# Reading a Minibinder's Interface with ParE

The surface this binder covers is formed by two helices and a strand, with a hydrophobic patch of leucines and methionine bordered by charged and polar side chains. It belongs to the plasmid stabilization system protein ParE from Methylobacteriaceae. Every structure and binding verdict here comes from computation, not experiment.

The ParE target sequence: MRLRLTRPAASQLDKVLAYLDRRNPQGARKVQQRLGAAMDLLLHHPFAGSRTARPGIRRLMARPYPYAITYQVAANEIVILGIRHTARRPQP

The starting 94-residue minibinder: MTREEAAREIARRFRDADRVRVARGPTNVWVFARLAERDARGRVRRLPPVFVAITRATGEPQVANEDPDELAERFAREVAEVLREAGFVAPPPQ

The predicted pose of the binder on its target:
């Protein structure tokens, strides 16, 4: 089983890490490590995330950090659709 | 070699990679970086970030981004070489 990041997901992950790196580089490294471990988890447990309102789309929380990974399980791959801060409000 | 030292070595060997980060999982070493495209004049244009998974047991790299270009594939191969030399992933059996 392989893991793939969509273009939006890759951009979101970069923005998360860049934001954290600017404010707290040690924190950025910890979040990066947790997200890497979460992606490894999905390779072995594709359905570990909770279902969402959208059919076929699941969400895995990167506890203890306030970030969620949205993804779908395809034939032989995990497709990462997004990485977002869970407390973030919509920006007008 | 530490993860931070490995990240610095990757950046040293691959001039078009910036903000290189190394994370360890049970199965893979994950490498995150920003790549840059250089034109014939040497001007730099920043590209979307690249994410590489290197299987710890085999040292085999995979670009995790969808539709990776040649630059991303070259980066992944260089990353795998550095991590093998640094002992983060299995050495070649030869």
């Amino acid at each position: 089983m392989r893991l793939r990041l969509t273009r939006p997901a890759a951009s979101q992950l970069d923005k998360v890490l860049a934001y954290l790196d600017r404010r707290n580089p040690q924190g950025a490294r910890k979040v990066q490590q947790r997200l890497g471990a979460a992606m490894d988890l999905l390779l072995h447990h594709p359905f570990a995330g909770s279902r969402t309102a959208r059919p076929g789309i699941r969400r895995l929380m990167a506890r203890p950090y306030p970030y969620a990974i949205t993804y779908q399980v395809a034939a032989n791959e995990i497709v990462i659709l997004g990485i977002r801060h869970t407390a973030r409000r919509p920006q007008p | 070699m530490t993860r931070e030292e490995a990240a610095r070595e990757i950046a040293r060997r691959f001039r078009d990679a910036d903000r290189v980060r190394v994370a360890r999982g049970p199965t893979n070493v994950w490498v995150f970086a920003r790549l840059a495209e250089r034109d014939a004049r040497g001007r730099v244009r920043r590209l979307p970030p690249v994410f590489v998974a290197i299987t710890r047991a085999t040292g085999e790299p995979q670009v995790a981004n969808e539709d990776p270009d040649e630059l991303a594939e070259r980066f992944a191969r260089e990353v795998a070489e550095v991590l093998r030399e640094a002992g983060f992933v299995a050495p070649p059996p030869q």

Each round alters the parent sequence, meaning the best design so far, and is judged against it. Changes are always made in the binder and carry forward only when the variant ranks better.

## Round 1

Problem: What does R21V, on the binder's first strand, do to the ranking?

Solution: It ranks about the same, so the parent sequence stays. Arg21 lies against target Leu17 and Gln32 and forms a salt bridge with target Asp21. The shorter valine touches target Arg29 and Gln32, while binder Arg19 now meets target Asp21, which may offset the loss.

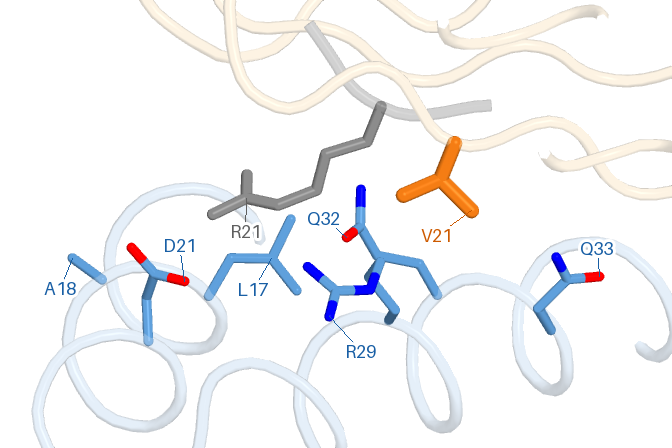
R21V, with the old side chain gray, the new one orange, and target residues including Leu17, Asp21, Arg29 and Gln32 blue. Only one of the repeated predictions is pictured each time, with dashes for its possible hydrogen bonds; the text counts only contacts that most of the models share.

## Round 2

Problem: Suppose two arginines become neutral amides, through R3N in the first helix and R21Q. What follows?

Solution: The ranking hardly moves, and neither change is kept. Binder position 3 loses its hydrogen bond to target Gln33. Gln21 gives up the salt bridge but hydrogen-bonds to target Gln32, so one polar contact may be standing in for another.

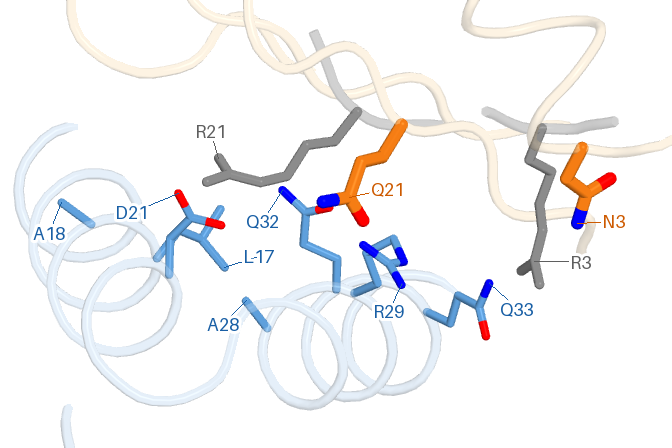
R21Q and R3N beside target Asp21, Gln32 and Gln33.

## Round 3

Problem: How does the design fare with two larger loop residues, T27R and A64L?

Solution: It comes out about level with the parent sequence, which stands. Arg27 keeps threonine's hydrogen bonds to target Asp40 and His44 and adds packing against that histidine. Leu64 retains the backbone pairing with target Leu5 and rests on target Leu3 and Leu5. The extra contact brings no evident benefit.

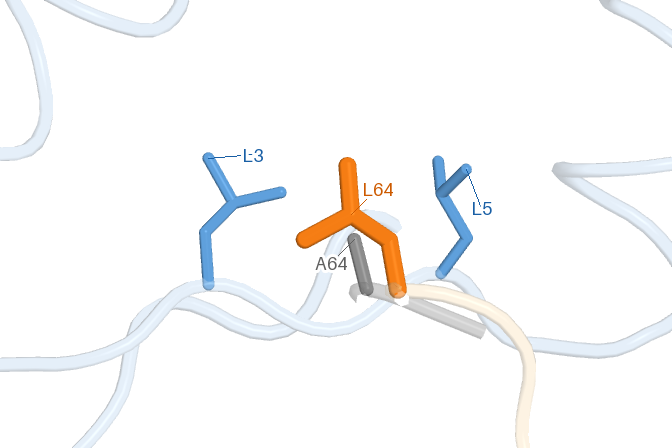
A64L next to target Leu3 and Leu5.

## Round 4

Problem: F32K and F51A replace aromatic rings on the second and third strands. What should we expect?

Solution: The pair is predicted to diminish binding and is dropped. Phe32 covers target Leu17, Gln32 and Met39, while Phe51 covers target Leu5, Ala10 and Leu13. Lys32 forms a salt bridge with target Asp14 and lies along Leu13 and Leu17, but leaves Met39; Ala51 only grazes target Leu5. Lost hydrophobic cover or a charge beside leucines could be responsible.

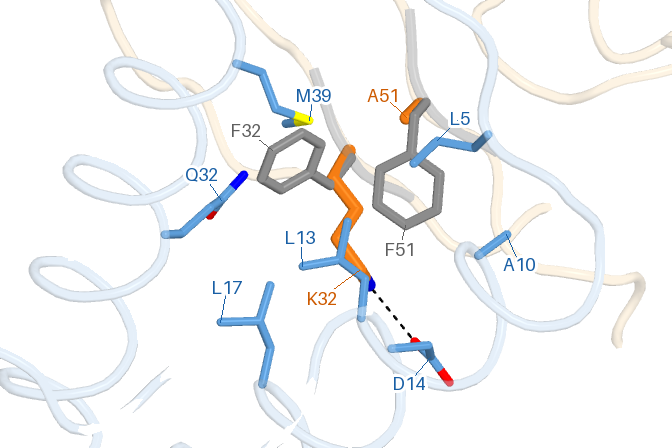
F32K and F51A among target Leu5, Leu13, Asp14, Leu17 and Met39.

## Round 5

Problem: What if the same positions take β-branched residues, with F32T and F51V?

Solution: This variant ranks better and becomes the parent sequence. Thr32 only skims target Leu13, Leu17 and Gln32, and Val51 keeps just target Leu5 from the old ring's partners. These reduced contacts do not explain the gain. Valine's preference for strands may help, but this round cannot separate the two changes.

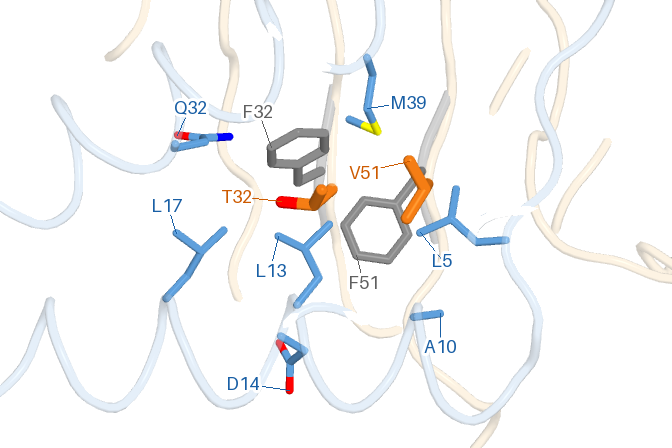
F51V and F32T with target Leu5, Leu13, Leu17 and Gln32.

## Round 6

Problem: Consider R24L on the first strand with G25Y in the following loop. Where does this variant land?

Solution: It ranks far worse and is discarded. Leu24 preserves the backbone hydrogen bond to target Gln33. Where glycine makes little contact, Tyr25 spreads over target Gln33, Gly36, Ala37 and Asp40, and binder Pro26 comes off that aspartate. The ring may crowd the loop against the helix, though losing Arg24 could also matter.

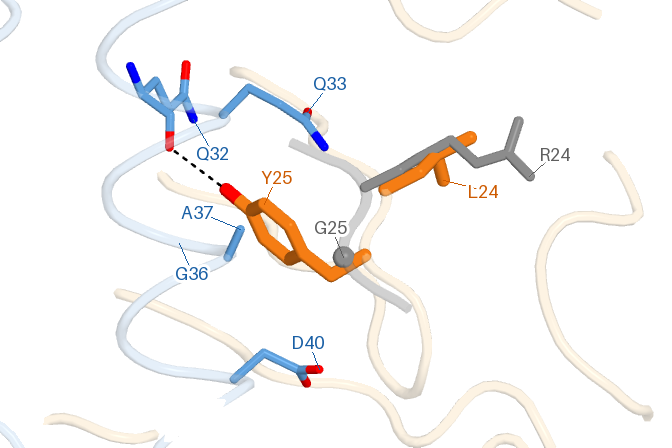
G25Y and R24L facing target Gln33, Gly36, Ala37 and Asp40.

## Round 7

Problem: Does R21W, together with the loop change L35V, shift the prediction?

Solution: The ranking is essentially unchanged, and neither is retained. Trp21 lies across target Leu17, Asp21, Arg29 and Gln32 but cannot form arginine's salt bridge. Binder position 35 makes no lasting contact with either side chain. Alongside rounds 1 and 2, this suggests that binder position 21 tolerates quite different chemistries.

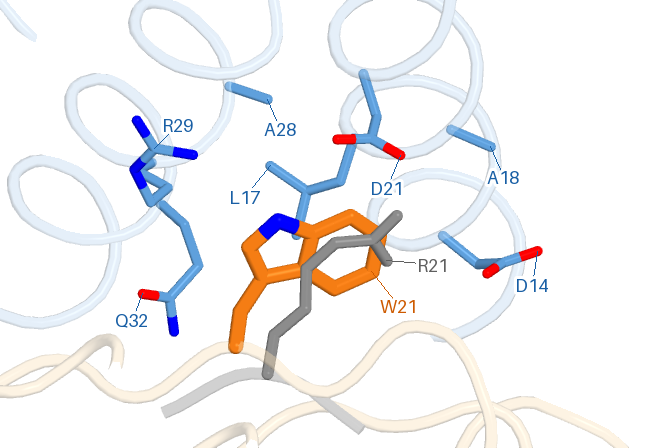
R21W near target Leu17, Asp21, Arg29 and Gln32.

## Round 8

Problem: What happens when G25T alone gives the loop a small polar side chain?

Solution: The result is roughly a tie, so Gly25 stays. Thr25 sits against target Gly36, Ala37 and Asp40, and both it and binder Thr27 gain hydrogen bonds to that aspartate. In exchange, Thr27 loses its bond to target His44, and target Asp40 loses binder Pro26's packing and Asn28's backbone bond. Gains and losses appear to cancel.

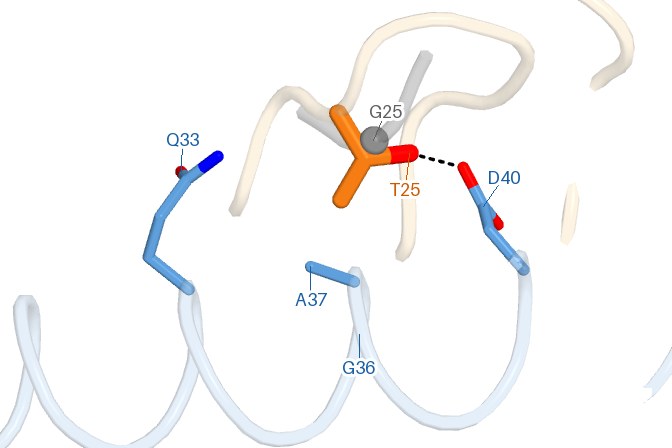
G25T beside target Gly36, Ala37 and Asp40.

## Round 9

Problem: With Val51 in place, what comes of T32F on the second strand?

Solution: The change is predicted to boost binding and is carried forward. Threonine scarcely reaches the target, whereas phenylalanine settles onto target Leu13, Leu17 and Met39, plausibly shielding that hydrophobic patch from water. The new parent sequence differs from the start only by F51V, so valine outperforms phenylalanine in silico at position 51.

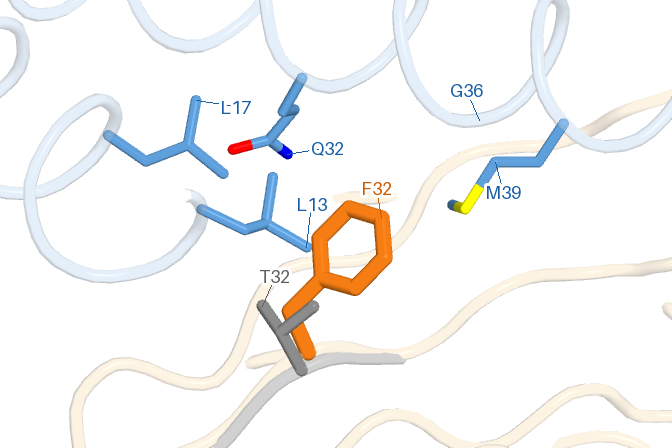
T32F against target Leu13, Leu17 and Met39.

## Round 10

Problem: How do P26V in the loop and W30R on the second strand compare with the parent sequence?

Solution: They underperform in silico by a wide margin and are dropped. Trp30 contacts target Leu3, Gly36, Met39, Asp40 and Leu43, with hydrogen bonds to Asp40 and the Gly36 backbone. Arg30 offers only packing on target Met39 and a salt bridge to Asp40. Val26 trades proline's packing on that aspartate for a backbone hydrogen bond. Losing the broad indole ring is a likely cause, although removing proline may also loosen the loop.

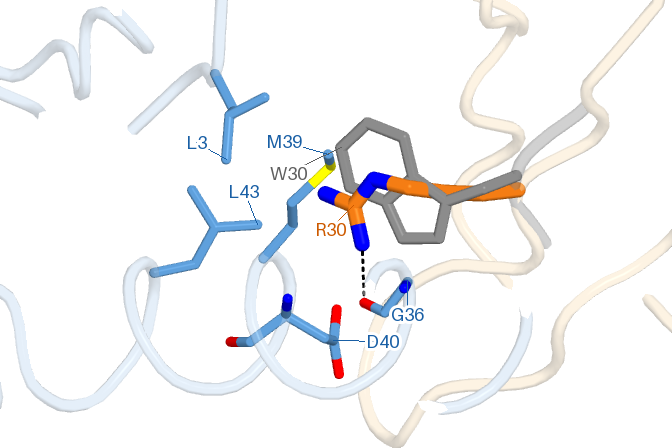
W30R amid target Leu3, Gly36, Met39, Asp40 and Leu43.

## Round 11

Problem: Now combine R3D in the first helix with G25T. What is the effect?

Solution: The variant outperforms the parent sequence in silico and replaces it. Asp3 only brushes target Gln33, losing arginine's hydrogen bond and packing. Thr25 rests on target Gly36 and Asp40 and hydrogen-bonds to the latter, with much the same loop rearrangement as in round 8. Binder Gln62 also gains a bond to the target Leu3 backbone. G25T is neutral in round 8, so its value may depend on binder positions 3 and 32, or R3D may itself contribute.

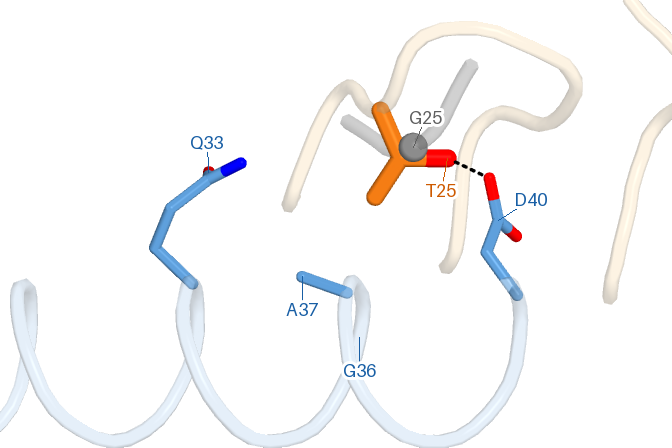
G25T alongside target Gln33, Gly36 and Asp40.

## Round 12

Problem: If Asp3 stays while T25G puts glycine back, where does the design rank?

Solution: It ranks worse, so Thr25 remains. Binder Pro26, Thr27 and Asn28 recover their earlier contacts, but target Asp40 loses hydrogen bonds from binder positions 25 and 27, and threonine's packing on target Gly36 disappears. This single change shows that Thr25 helps in this background, probably by holding the loop against the aspartate.

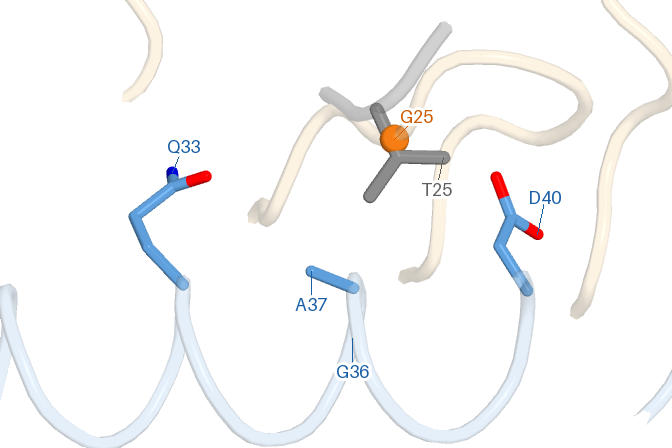
T25G near target Gly36, Ala37 and Asp40.

## Round 13

Problem: R24Y and Q62W put aromatics on the first and fourth strands. How does the prediction respond?

Solution: Together they are predicted to diminish binding, and neither is kept. Tyr24 maintains the backbone bond to target Gln33. Trp62 reaches target Leu3 and Leu43 but gives up glutamine's contact with target Arg2 and its bond to the Leu3 backbone. Binder Trp30 also leaves target Leu3, so the two tryptophans may compete for space, though neither change is tested alone.

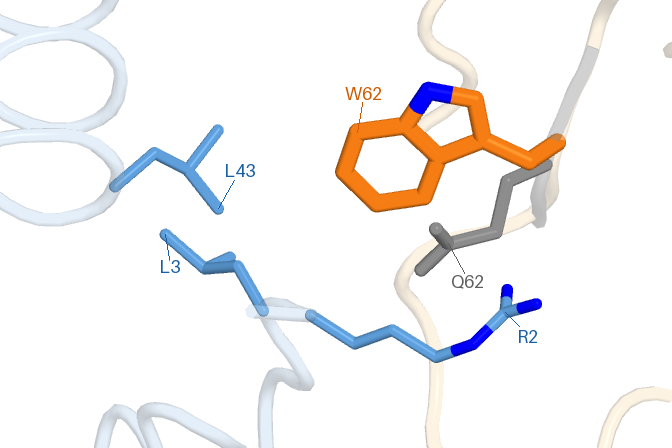
Q62W with target Arg2, Leu3 and Leu43.

## Round 14

Problem: What does W30N do on its own?

Solution: It ranks far worse, and Trp30 stays. Asparagine makes no stable target contact, forfeiting the packing on target Leu3, Gly36, Met39 and Leu43 and the hydrogen bonds to Gly36 and Asp40. Since the arginine variant also fares poorly, this site appears to need a large, flat, mostly nonpolar group. The target's glycine presumably leaves room for one.

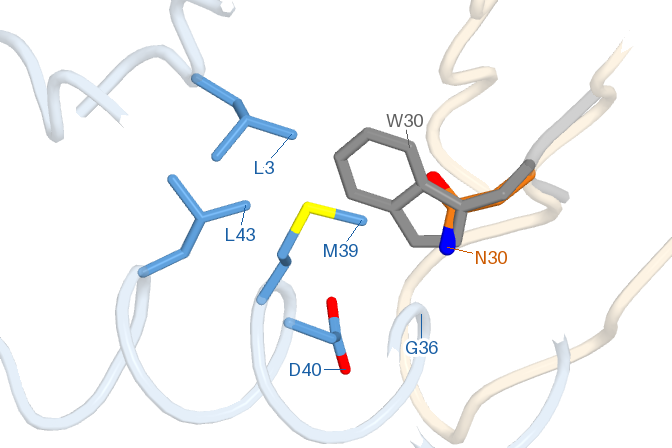
W30N among target Leu3, Gly36, Met39, Asp40 and Leu43.

## Round 15

Problem: R34E reverses a charge on the second strand. Does the ranking move?

Solution: The variant underperforms in silico and is set aside. Arg34 forms a salt bridge with target Asp14. Glutamate still touches that residue but places two negative charges together, probably turning attraction into repulsion. Binder Phe32 also loses contact with target Leu17, as does binder Pro49 with target Ala10.

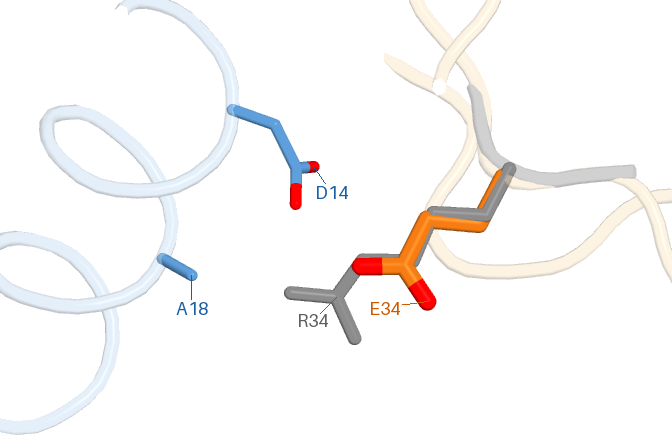
R34E beside target Asp14 and Ala18.

## Round 16

Problem: What results from pairing R24N with F32W?

Solution: The pair ranks worse, leaving the parent sequence in place. Asn24 holds the backbone bond to target Gln33. Trp32 keeps phenylalanine's partners and adds target Gln32 and Gly36. However, binder Arg34 loses its salt bridge to target Asp14, which binder Arg19 picks up, and binder Thr27 and Gln62 lose hydrogen bonds. The larger ring may unsettle its neighbours, although R24N could share the blame.

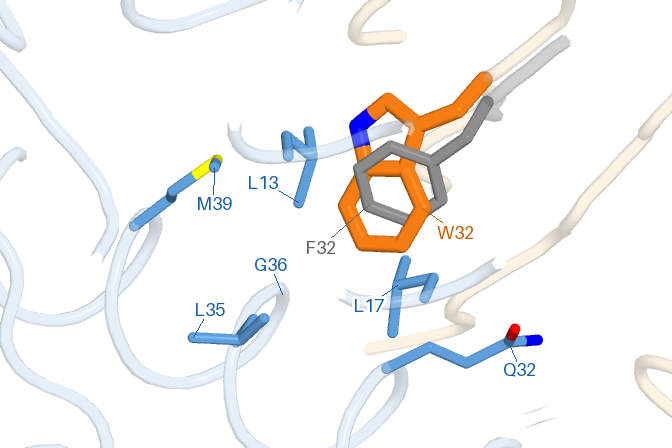
F32W facing target Leu13, Leu17, Gln32, Gly36 and Met39.

## Round 17

Problem: How does E4K, in the first helix, affect the design?

Solution: It is predicted to diminish binding, so Glu4 is retained. Glutamate lies against target Arg29, whereas lysine brings a second positive charge close to it. Repulsion is the likely cost, and new contacts from binder Ala23 to target Gln32 and binder Pro49 to target Ser11 do not make up for it.

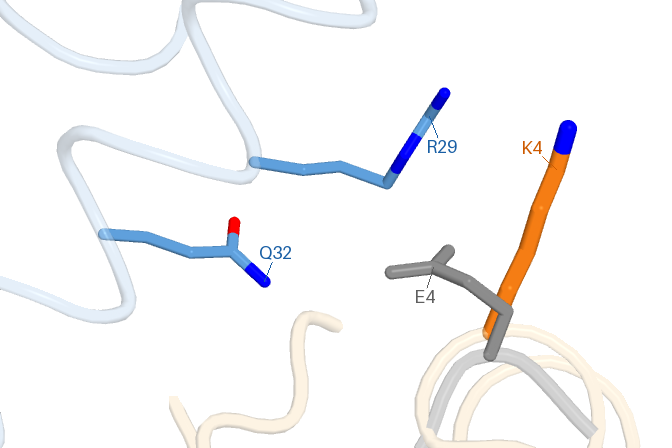
E4K near target Arg29 and Gln32.

## What ParE wants from a binder

The best design is the round 11 variant, which carries R3D, G25T and F51V. It ranks far better than the start, and its interface is predicted with confidence.

Its sequence: MTDEEAAREIARRFRDADRVRVARTPTNVWVFARLAERDARGRVRRLPPVVVAITRATGEPQVANEDPDELAERFAREVAEVLREAGFVAPPPQ

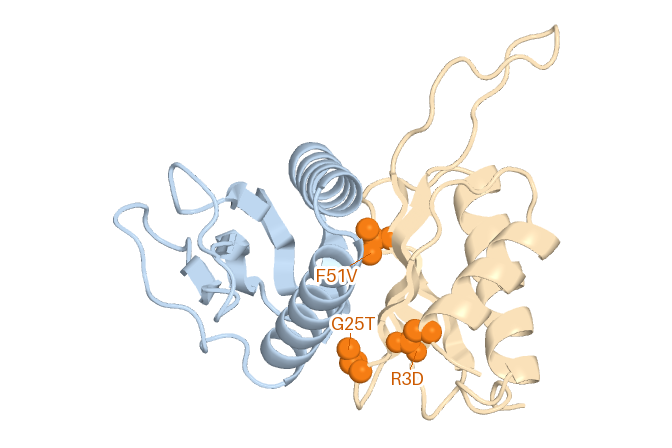
The whole final complex, with the target pale blue, the binder pale orange, and side chains that differ from the start as orange spheres.

The predictions favor a hydrophobic centre with carefully sized side chains. Binder position 30 wants tryptophan over target Leu3, Gly36, Met39 and Leu43. Position 32 does best with phenylalanine against target Leu13, Leu17 and Met39, and position 51 with a compact valine on target Leu5.

Around that centre, they favor matched polar groups. Binder Thr25, Thr27 and Asn28 hydrogen-bond to target Asp40, although Thr25's benefit appears only in the background containing Asp3 and Phe32. Binder Arg34 supplies a positive charge by target Asp14, and binder Glu4 a negative one by target Arg29. Binder Gln62, Ala64 and Glu66 bond to the backbone of the target's strand, with Glu66 also forming a salt bridge to target Arg4. Binder position 21 is comparatively forgiving.

The predictions argue against replacing Trp30 or placing like charges beside target Asp14 and Arg29. Bulkier aromatics at binder positions 25, 32 and 62 also look unfavorable, though each comes with a change at position 24. On this surface, side chains that match the available space and charge tend to rank better than those that simply touch more of the target.